The target was the YozE SAM-like fold from Microbacteriaceae.

Target sequence: MTQTFPAWLRDQEKRDDEVGEFAQTFADRDDLPEHGGRSIYEGYFASEPASAQAGLDRAWMEFQAHPEPSATSDQPEGLR

Starting nanobody (numbered sequentially, as is the target): QVQLQESGGGLVQAGGSLRLSCAASGILYRVLGMAWYRQTPGKQRERIAIIFKSGRTYYVDSVKGRFTISRDDAKNTMYLQMNSLIPEDTAVYYCNLREAVGGTMERFWGRGTQVTVSS

Structure prediction before any mutation:
Amino acid sequence: MTQTFPAWLRDQEKRDDEVGEFAQTFADRDDLPEHGGRSIYEGYFASEPASAQAGLDRAWMEFQAHPEPSATSDQPEGLR
Amino acid sequence: QVQLQESGGGLVQAGGSLRLSCAASGILYRVLGMAWYRQTPGKQRERIAIIFKSGRTYYVDSVKGRFTISRDDAKNTMYLQMNSLIPEDTAVYYCNLREAVGGTMERFWGRGTQVTVSS
Repeated sequence: MTQTFPAWLRDQEKRDDEVGEFAQTFADRDDLPEHGGRSIYEGYFASEPASAQAGLDRAWMEFQAHPEPSATSDQPEGLR
Repeated sequence: QVQLQESGGGLVQAGGSLRLSCAASGILYRVLGMAWYRQTPGKQRERIAIIFKSGRTYYVDSVKGRFTISRDDAKNTMYLQMNSLIPEDTAVYYCNLREAVGGTMERFWGRGTQVTVSS
């Protein structure tokens, strides 16, 4: 099963670290793209402060390490 | 239960300032962050500022540079300094506290305080 980045991010809201703070701030926005690769989210967050861009970088790295990346990726992590 | 009490609202002329306070009391487990929301009639409640335990803050563009959120963790109190107020800032302002409870984040709300900015 593959989660989208926003769906995965909403599950992180309880964390008390940088990813949790990013999730609490941005995961509930109505206009957050539901699908896309890193460049889509970099573009969406381009007008946000550097701390938000750092939060995206950390969150995206963790997202790629566990569930399948965005729907535009042609290479799922593998089920093992 | 967590209780939130806002204070500091009222009527102010455009260009003026107000400072809102939100005191949290009751049983607190793991506070993740606190935020200010506002709501005008007929619109959805909008988060305008959030502050985390780390000290990180985020603002919506309409208040950036004019409003400053801060917190005093020893008192479990959050503040919103509102400067250069304009009539569009007229709204009910709500305090919000976010807490990790079990496997989820829980949100708690104050009753709100009216801010009215006259021209």

All structures and binding effects described here, however plausible, were computed rather than measured.

## Mutant 1

In F52->Y/R98->S, the binder lost a CDR2 phenylalanine that lay against target E21 and Q24, and a CDR3 arginine that grazed Q24. The predicted verdict was a severely impaired binder, so the starting design remained the incumbent, or best so far. No reliable pose emerged, and neither substitution could be singled out.

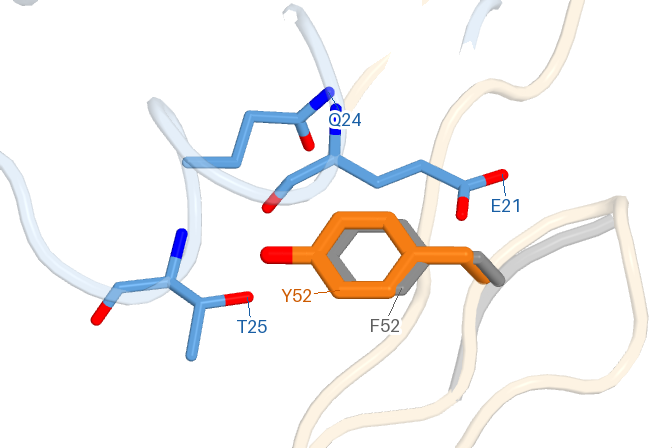
F52->Y overlaid on the incumbent's pose near target E21, Q24 and T25, with the old side chain gray, the new one orange and target residues blue. Throughout, dashed lines are the polar contacts of just the one model drawn; the discussion ignores those that don't recur across predictions.

## Mutant 2

S54->N/M105->R replaced a CDR2 serine hydrogen-bonded to target E21 and a CDR3 methionine resting on target E13 and Q24. With these swapped in, predicted binding ended up far weaker. The pose was uncertain, but the arginine may have been repelled by nearby target K14.

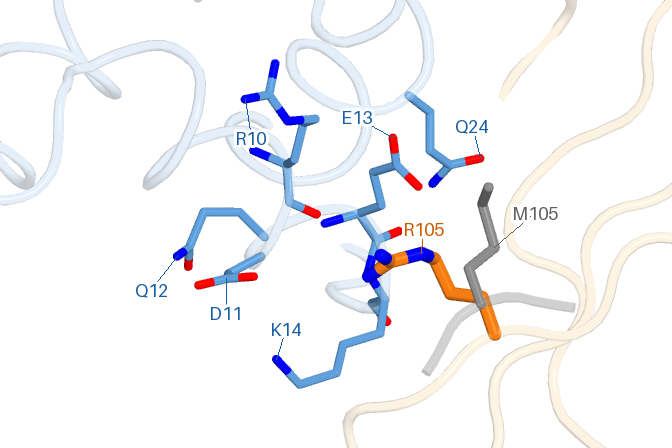
M105->R overlaid on the incumbent's pose near target E13, K14 and Q24.

## Mutant 3

R56->K/Y58->W altered CDR2, where R56 touched target E18 and formed a salt bridge with E21. Binder Y58 lay against target T25, F26, S51 and A52, hydrogen-bonding to S51. Once the binder acquired both, the modelled complex was less stable. No dependable pose was found, though tryptophan's bulk and lack of a hydroxyl may have mattered.

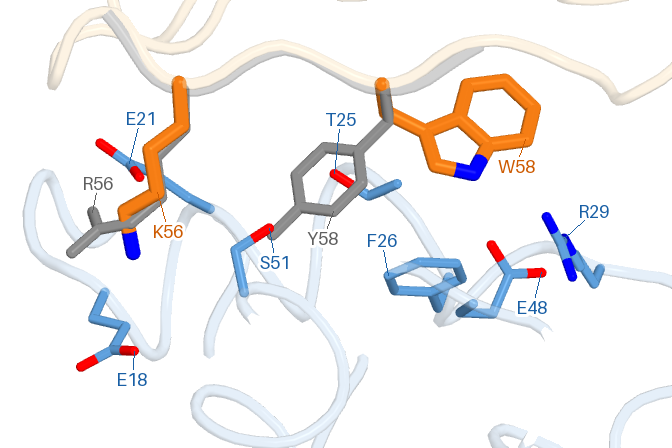
R56->K/Y58->W overlaid on the incumbent's pose near target E21, T25, F26 and S51.

## Mutant 4

R98->Y/M105->G changed two CDR3 residues, the first brushing target Q24 and the second packed against E13 and Q24. The outcome was a large predicted loss of binding. The binder could not be placed reliably; glycine, having no side chain, probably gave up that packing and loosened the loop.

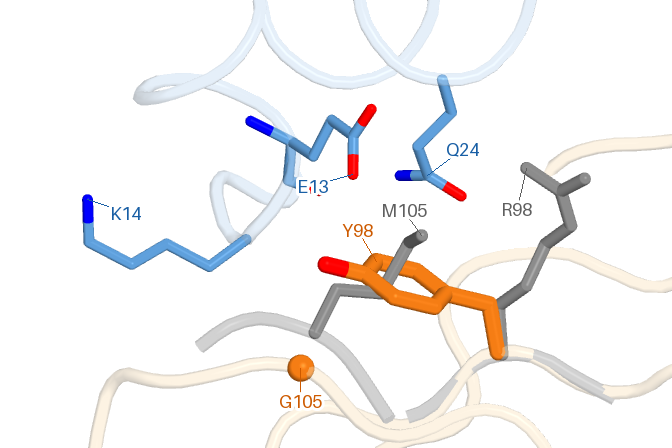
R98->Y/M105->G overlaid on the incumbent's pose near target E13, K14 and Q24.

## Mutant 5

Y58->M/G103->E replaced the tyrosine on target T25, F26, S51 and A52, and a CDR3 glycine at the edge of target K14. Relative to the incumbent, the predicted interaction was much weaker. The pose was unresolved, but methionine offered neither a ring nor a hydroxyl to serve these target residues.

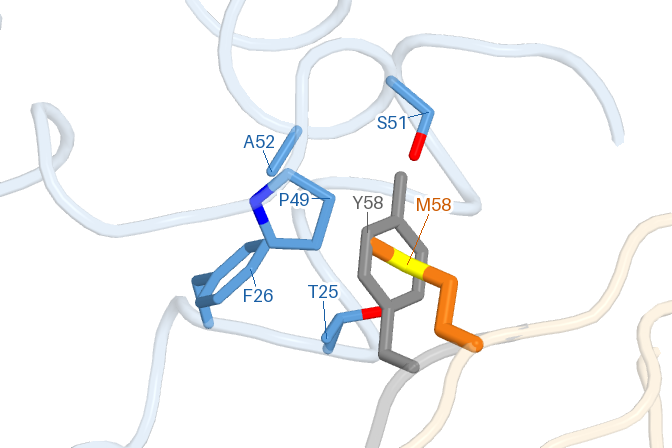
Y58->M near target T25, F26, S51 and A52.

## Mutant 6

L32->R/R98->T removed a CDR1 leucine nestled against target K14 and D16, along with the arginine grazing target Q24. The pair strongly destabilized the modelled complex. No clear pose remained. Arginine at 32 might have paired with target D16, but would also have brought positive charge toward K14.

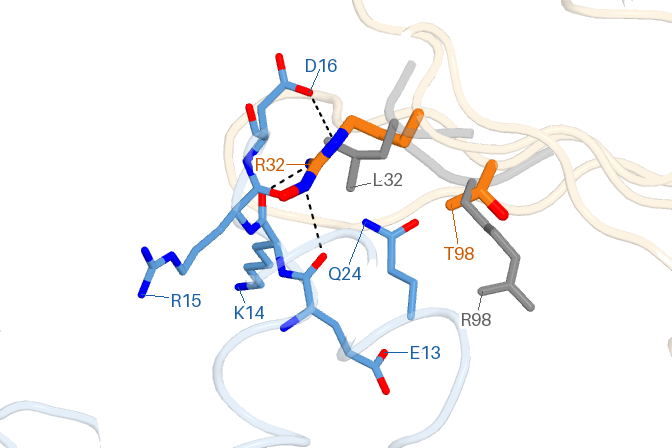
L32->R/R98->T near target K14, R15, D16 and Q24.

## Mutant 7

F52->Y/Y58->M changed two CDR2 aromatics, one on target E21 and Q24, the other on T25, F26, S51 and A52. The computed verdict was a badly impaired binder. Its placement was uncertain, and although each substitution had appeared in an earlier setback, neither had been tested alone.

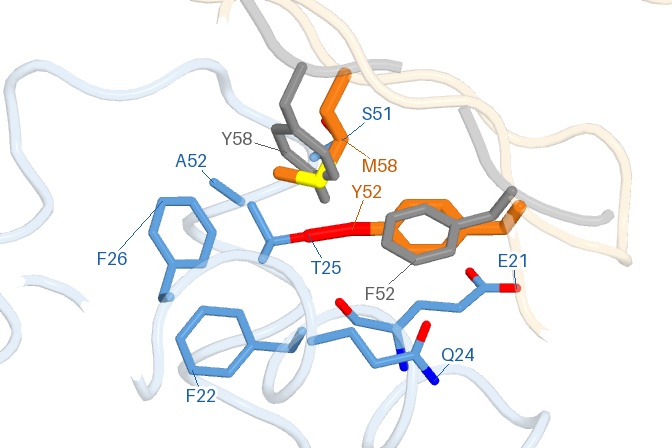
F52->Y/Y58->M near target E21, Q24, T25, F26 and S51.

## Mutant 8

Y58->K/R98->K put lysines in place of the tyrosine hydrogen-bonded to target S51 and the arginine beside target Q24. The swap left a far weaker predicted binder. There was no trustworthy pose, but a flexible, charged chain was probably a poor substitute for a ring against target T25 and F26.

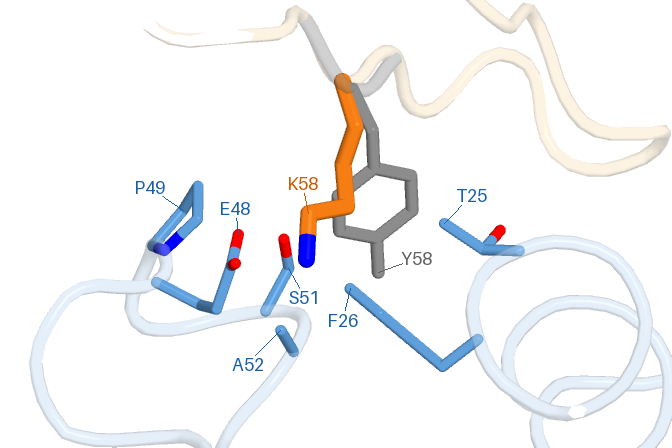
Y58->K overlaid on the incumbent's pose near target T25, F26, S51 and A52.

## Mutant 9

F52->Y/G103->R altered the ring on target E21 and Q24 and the glycine skirting target K14. With both acquired, the complex was expected to be much less stable. Again no pose was convincing. Every mutant carrying Y52 had fared poorly, suggesting little room for its hydroxyl, though a second substitution always accompanied it.

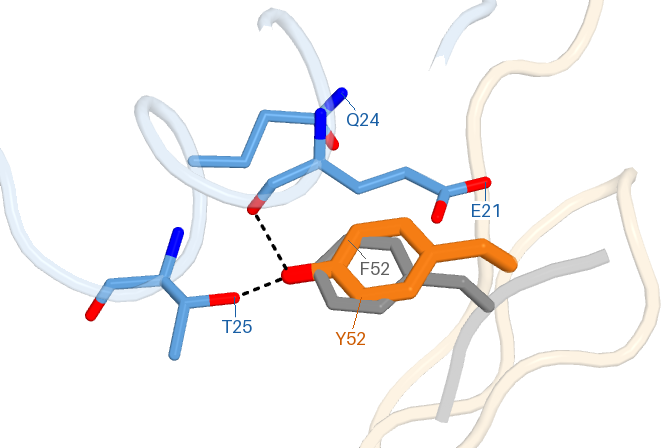
F52->Y near target E21, Q24 and T25.

## Mutant 10

A100->Q/M105->L changed CDR3, where A100 made only slight contact with target K14 and M105 rested on target E13 and Q24. The outcome was a predicted gain in binding, and this mutant became the incumbent.

Binder Q100 hydrogen-bonded to the backbone of target K14, while L105 kept the methionine's contacts and added K14. Elsewhere, binder K53 gained a salt bridge with target D16, and binder R98 a hydrogen bond to target Q24. Binder L32 lost its packing on target K14, and binder R107 its salt bridge with target D28. Glutamine's longer, polar reach and leucine's fit against the aliphatic parts of target side chains may both have helped; their effects were not separated.

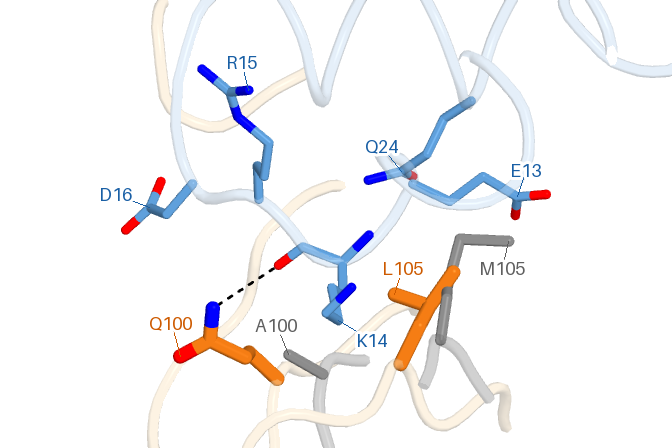
A100->Q/M105->L near target E13, K14 and Q24.

## Mutant 11

R56->W replaced the CDR2 arginine that touched target E18 and formed a salt bridge with E21. Relative to the incumbent, it made the predicted interaction stronger, and it was carried forward alongside Q100 and L105.

The tryptophan packed against target E21, T25 and S51 and hydrogen-bonded to S51. Binder Y58 left target A52 and gained hydrogen bonds to R29 and E48, while binder L32 regained target K14. The salt bridge was thus dispensable, probably because a broad ring with a hydrogen-bond donor covered this helical surface better.

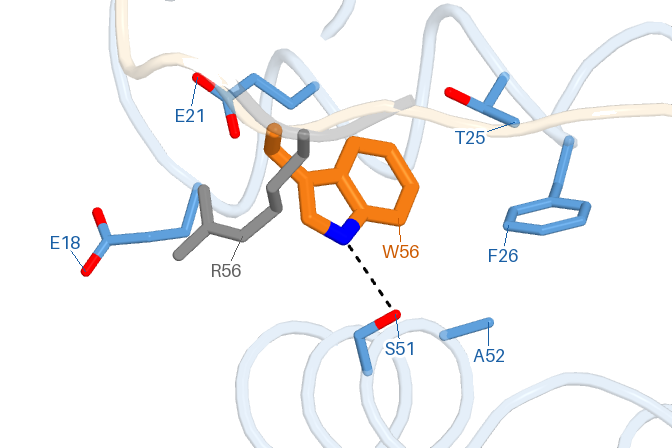
R56->W near target E18, E21, T25 and S51.

## Mutant 12

Y58->R removed a tyrosine that now lay on target T25, F26, E48 and P49 and hydrogen-bonded to R29 and E48. It greatly destabilized the modelled complex. No reliable pose resulted, and this lone substitution tied the loss to position 58. As with tryptophan, methionine and lysine, the replacement probably could not match tyrosine's combination of ring and hydroxyl.

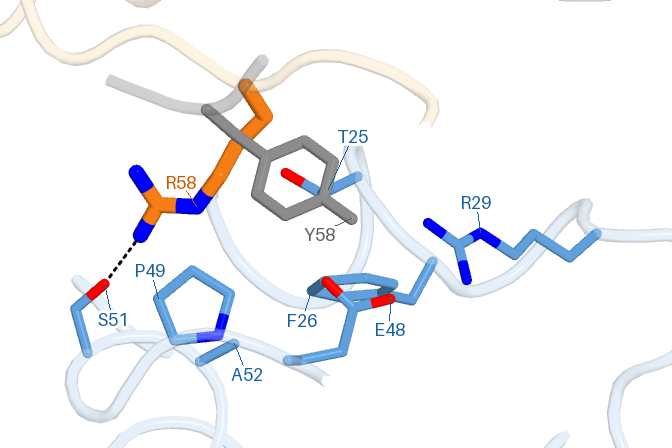
Y58->R near target T25, F26, R29, E48 and P49.

## Mutant 13

S54->Y/G103->F placed aromatics at the serine hydrogen-bonded to target E21 and the glycine bordering target K14. The predicted verdict was a heavily impaired binder. Binder Y54 lost the hydrogen bond and merely grazed target E21, while F103 made no more than slight contact with target K14. The added bulk apparently bought no packing in return.

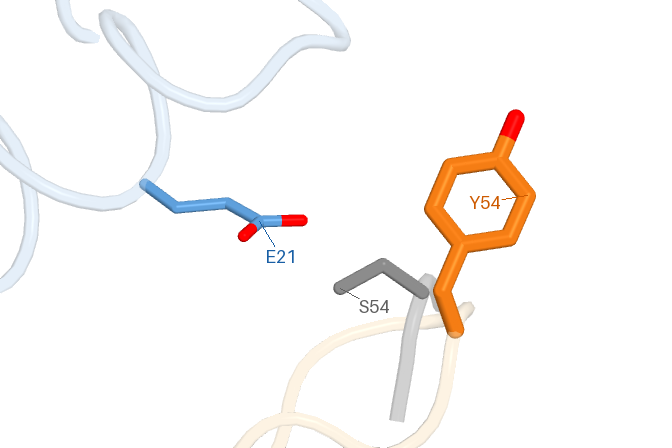
S54->Y near target E21.

## Mutant 14

I50->V shortened a CDR2 residue that only brushed target T25. With valine swapped in, predicted binding ended up far weaker. Valine kept that light contact, but binder R98 lost its hydrogen bond to target Q24, and binder L105 came away from target E13 and Q24. The local contact did not explain this; isoleucine may have indirectly supported the position of CDR3.

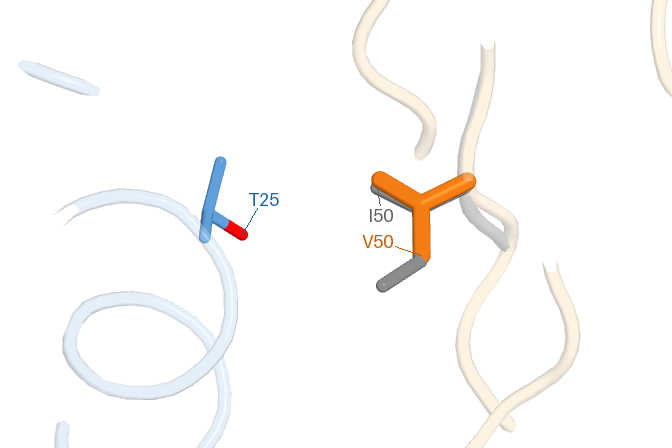
I50->V near target T25.

## Mutant 15

R30->K/K53->R exchanged basic residues in CDR1 and CDR2, each of which formed a salt bridge with target D16. Once the binder acquired both, the modelled complex was more stable, and this mutant became the incumbent. Both salt bridges persisted, so the contacts did not explain the gain. One or both new side chains may have met the aspartate with better geometry.

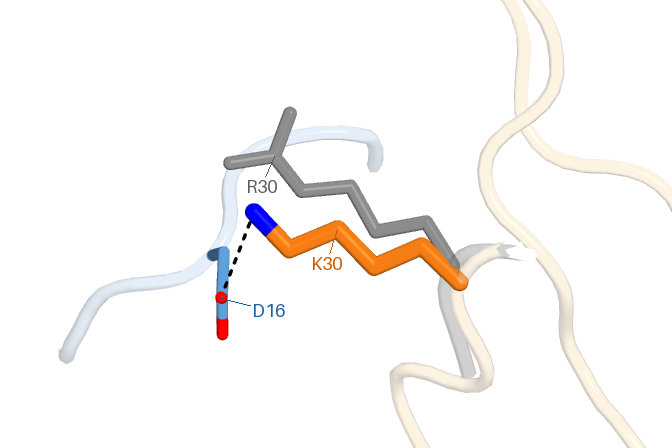
R30->K near target D16.

## Mutant 16

L32->Y/S54->N replaced the leucine on target K14 and D16 and the serine hydrogen-bonded to target E21. The outcome was a large loss of predicted binding. The pose was indeterminate. Every replacement tried at these positions was larger than the original, so crowding was possible, although none was tested alone.

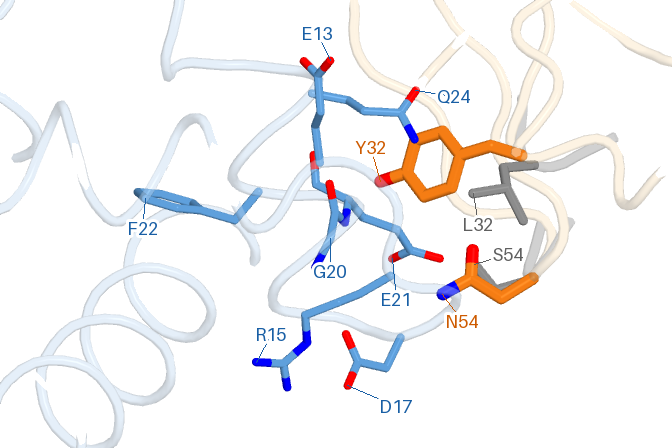
L32->Y/S54->N overlaid on the incumbent's pose near target E13, R15, E21 and Q24.

## Final design

Mutant 15 was the best overall, carrying R30->K/K53->R/R56->W/A100->Q/M105->L. It was predicted to bind far better than the starting nanobody, with a confidently modelled interface.

Final sequence: QVQLQESGGGLVQAGGSLRLSCAASGILYKVLGMAWYRQTPGKQRERIAIIFRSGWTYYVDSVKGRFTISRDDAKNTMYLQMNSLIPEDTAVYYCNLREQVGGTLERFWGRGTQVTVSS

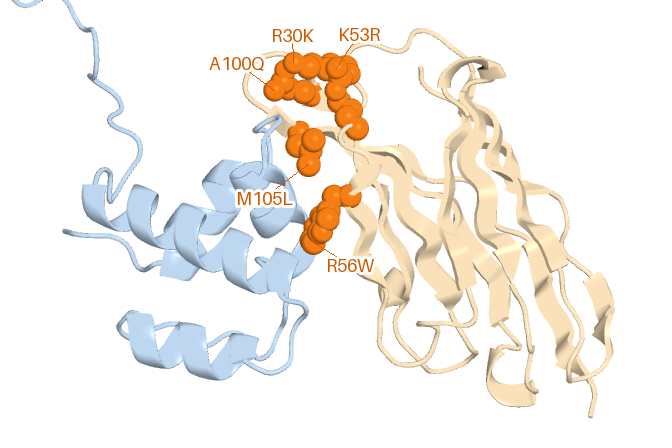
The final complex, with the target pale blue, the binder pale orange and side chains that differ from the start as orange spheres.

Around the target's E21–F26 helical stretch and S51, the predictions favored binder aromatics: F52, W56 and especially Y58, which also hydrogen-bonded to target R29 and E48. Polar binder residues surrounded them, with the small S54 bonding to target E21, R98 to target Q24, and framework R47 to the backbone of target Q24 and T25.

Around target E13–D16, they favored positive charge on the acids, with binder K30 and R53 on D16 and binder R107 on E13. Binder leucines at 32 and 105 flanked target K14, whose backbone bonded to binder Q100.

The clearest changes to avoid were replacing binder Y58 and trimming I50, each predicted to be costly on its own. Tyrosine at 52, larger residues at 32, 54 or 103, arginine or glycine at 105, and replacement of R98 were also disfavored, though only ever in paired substitutions.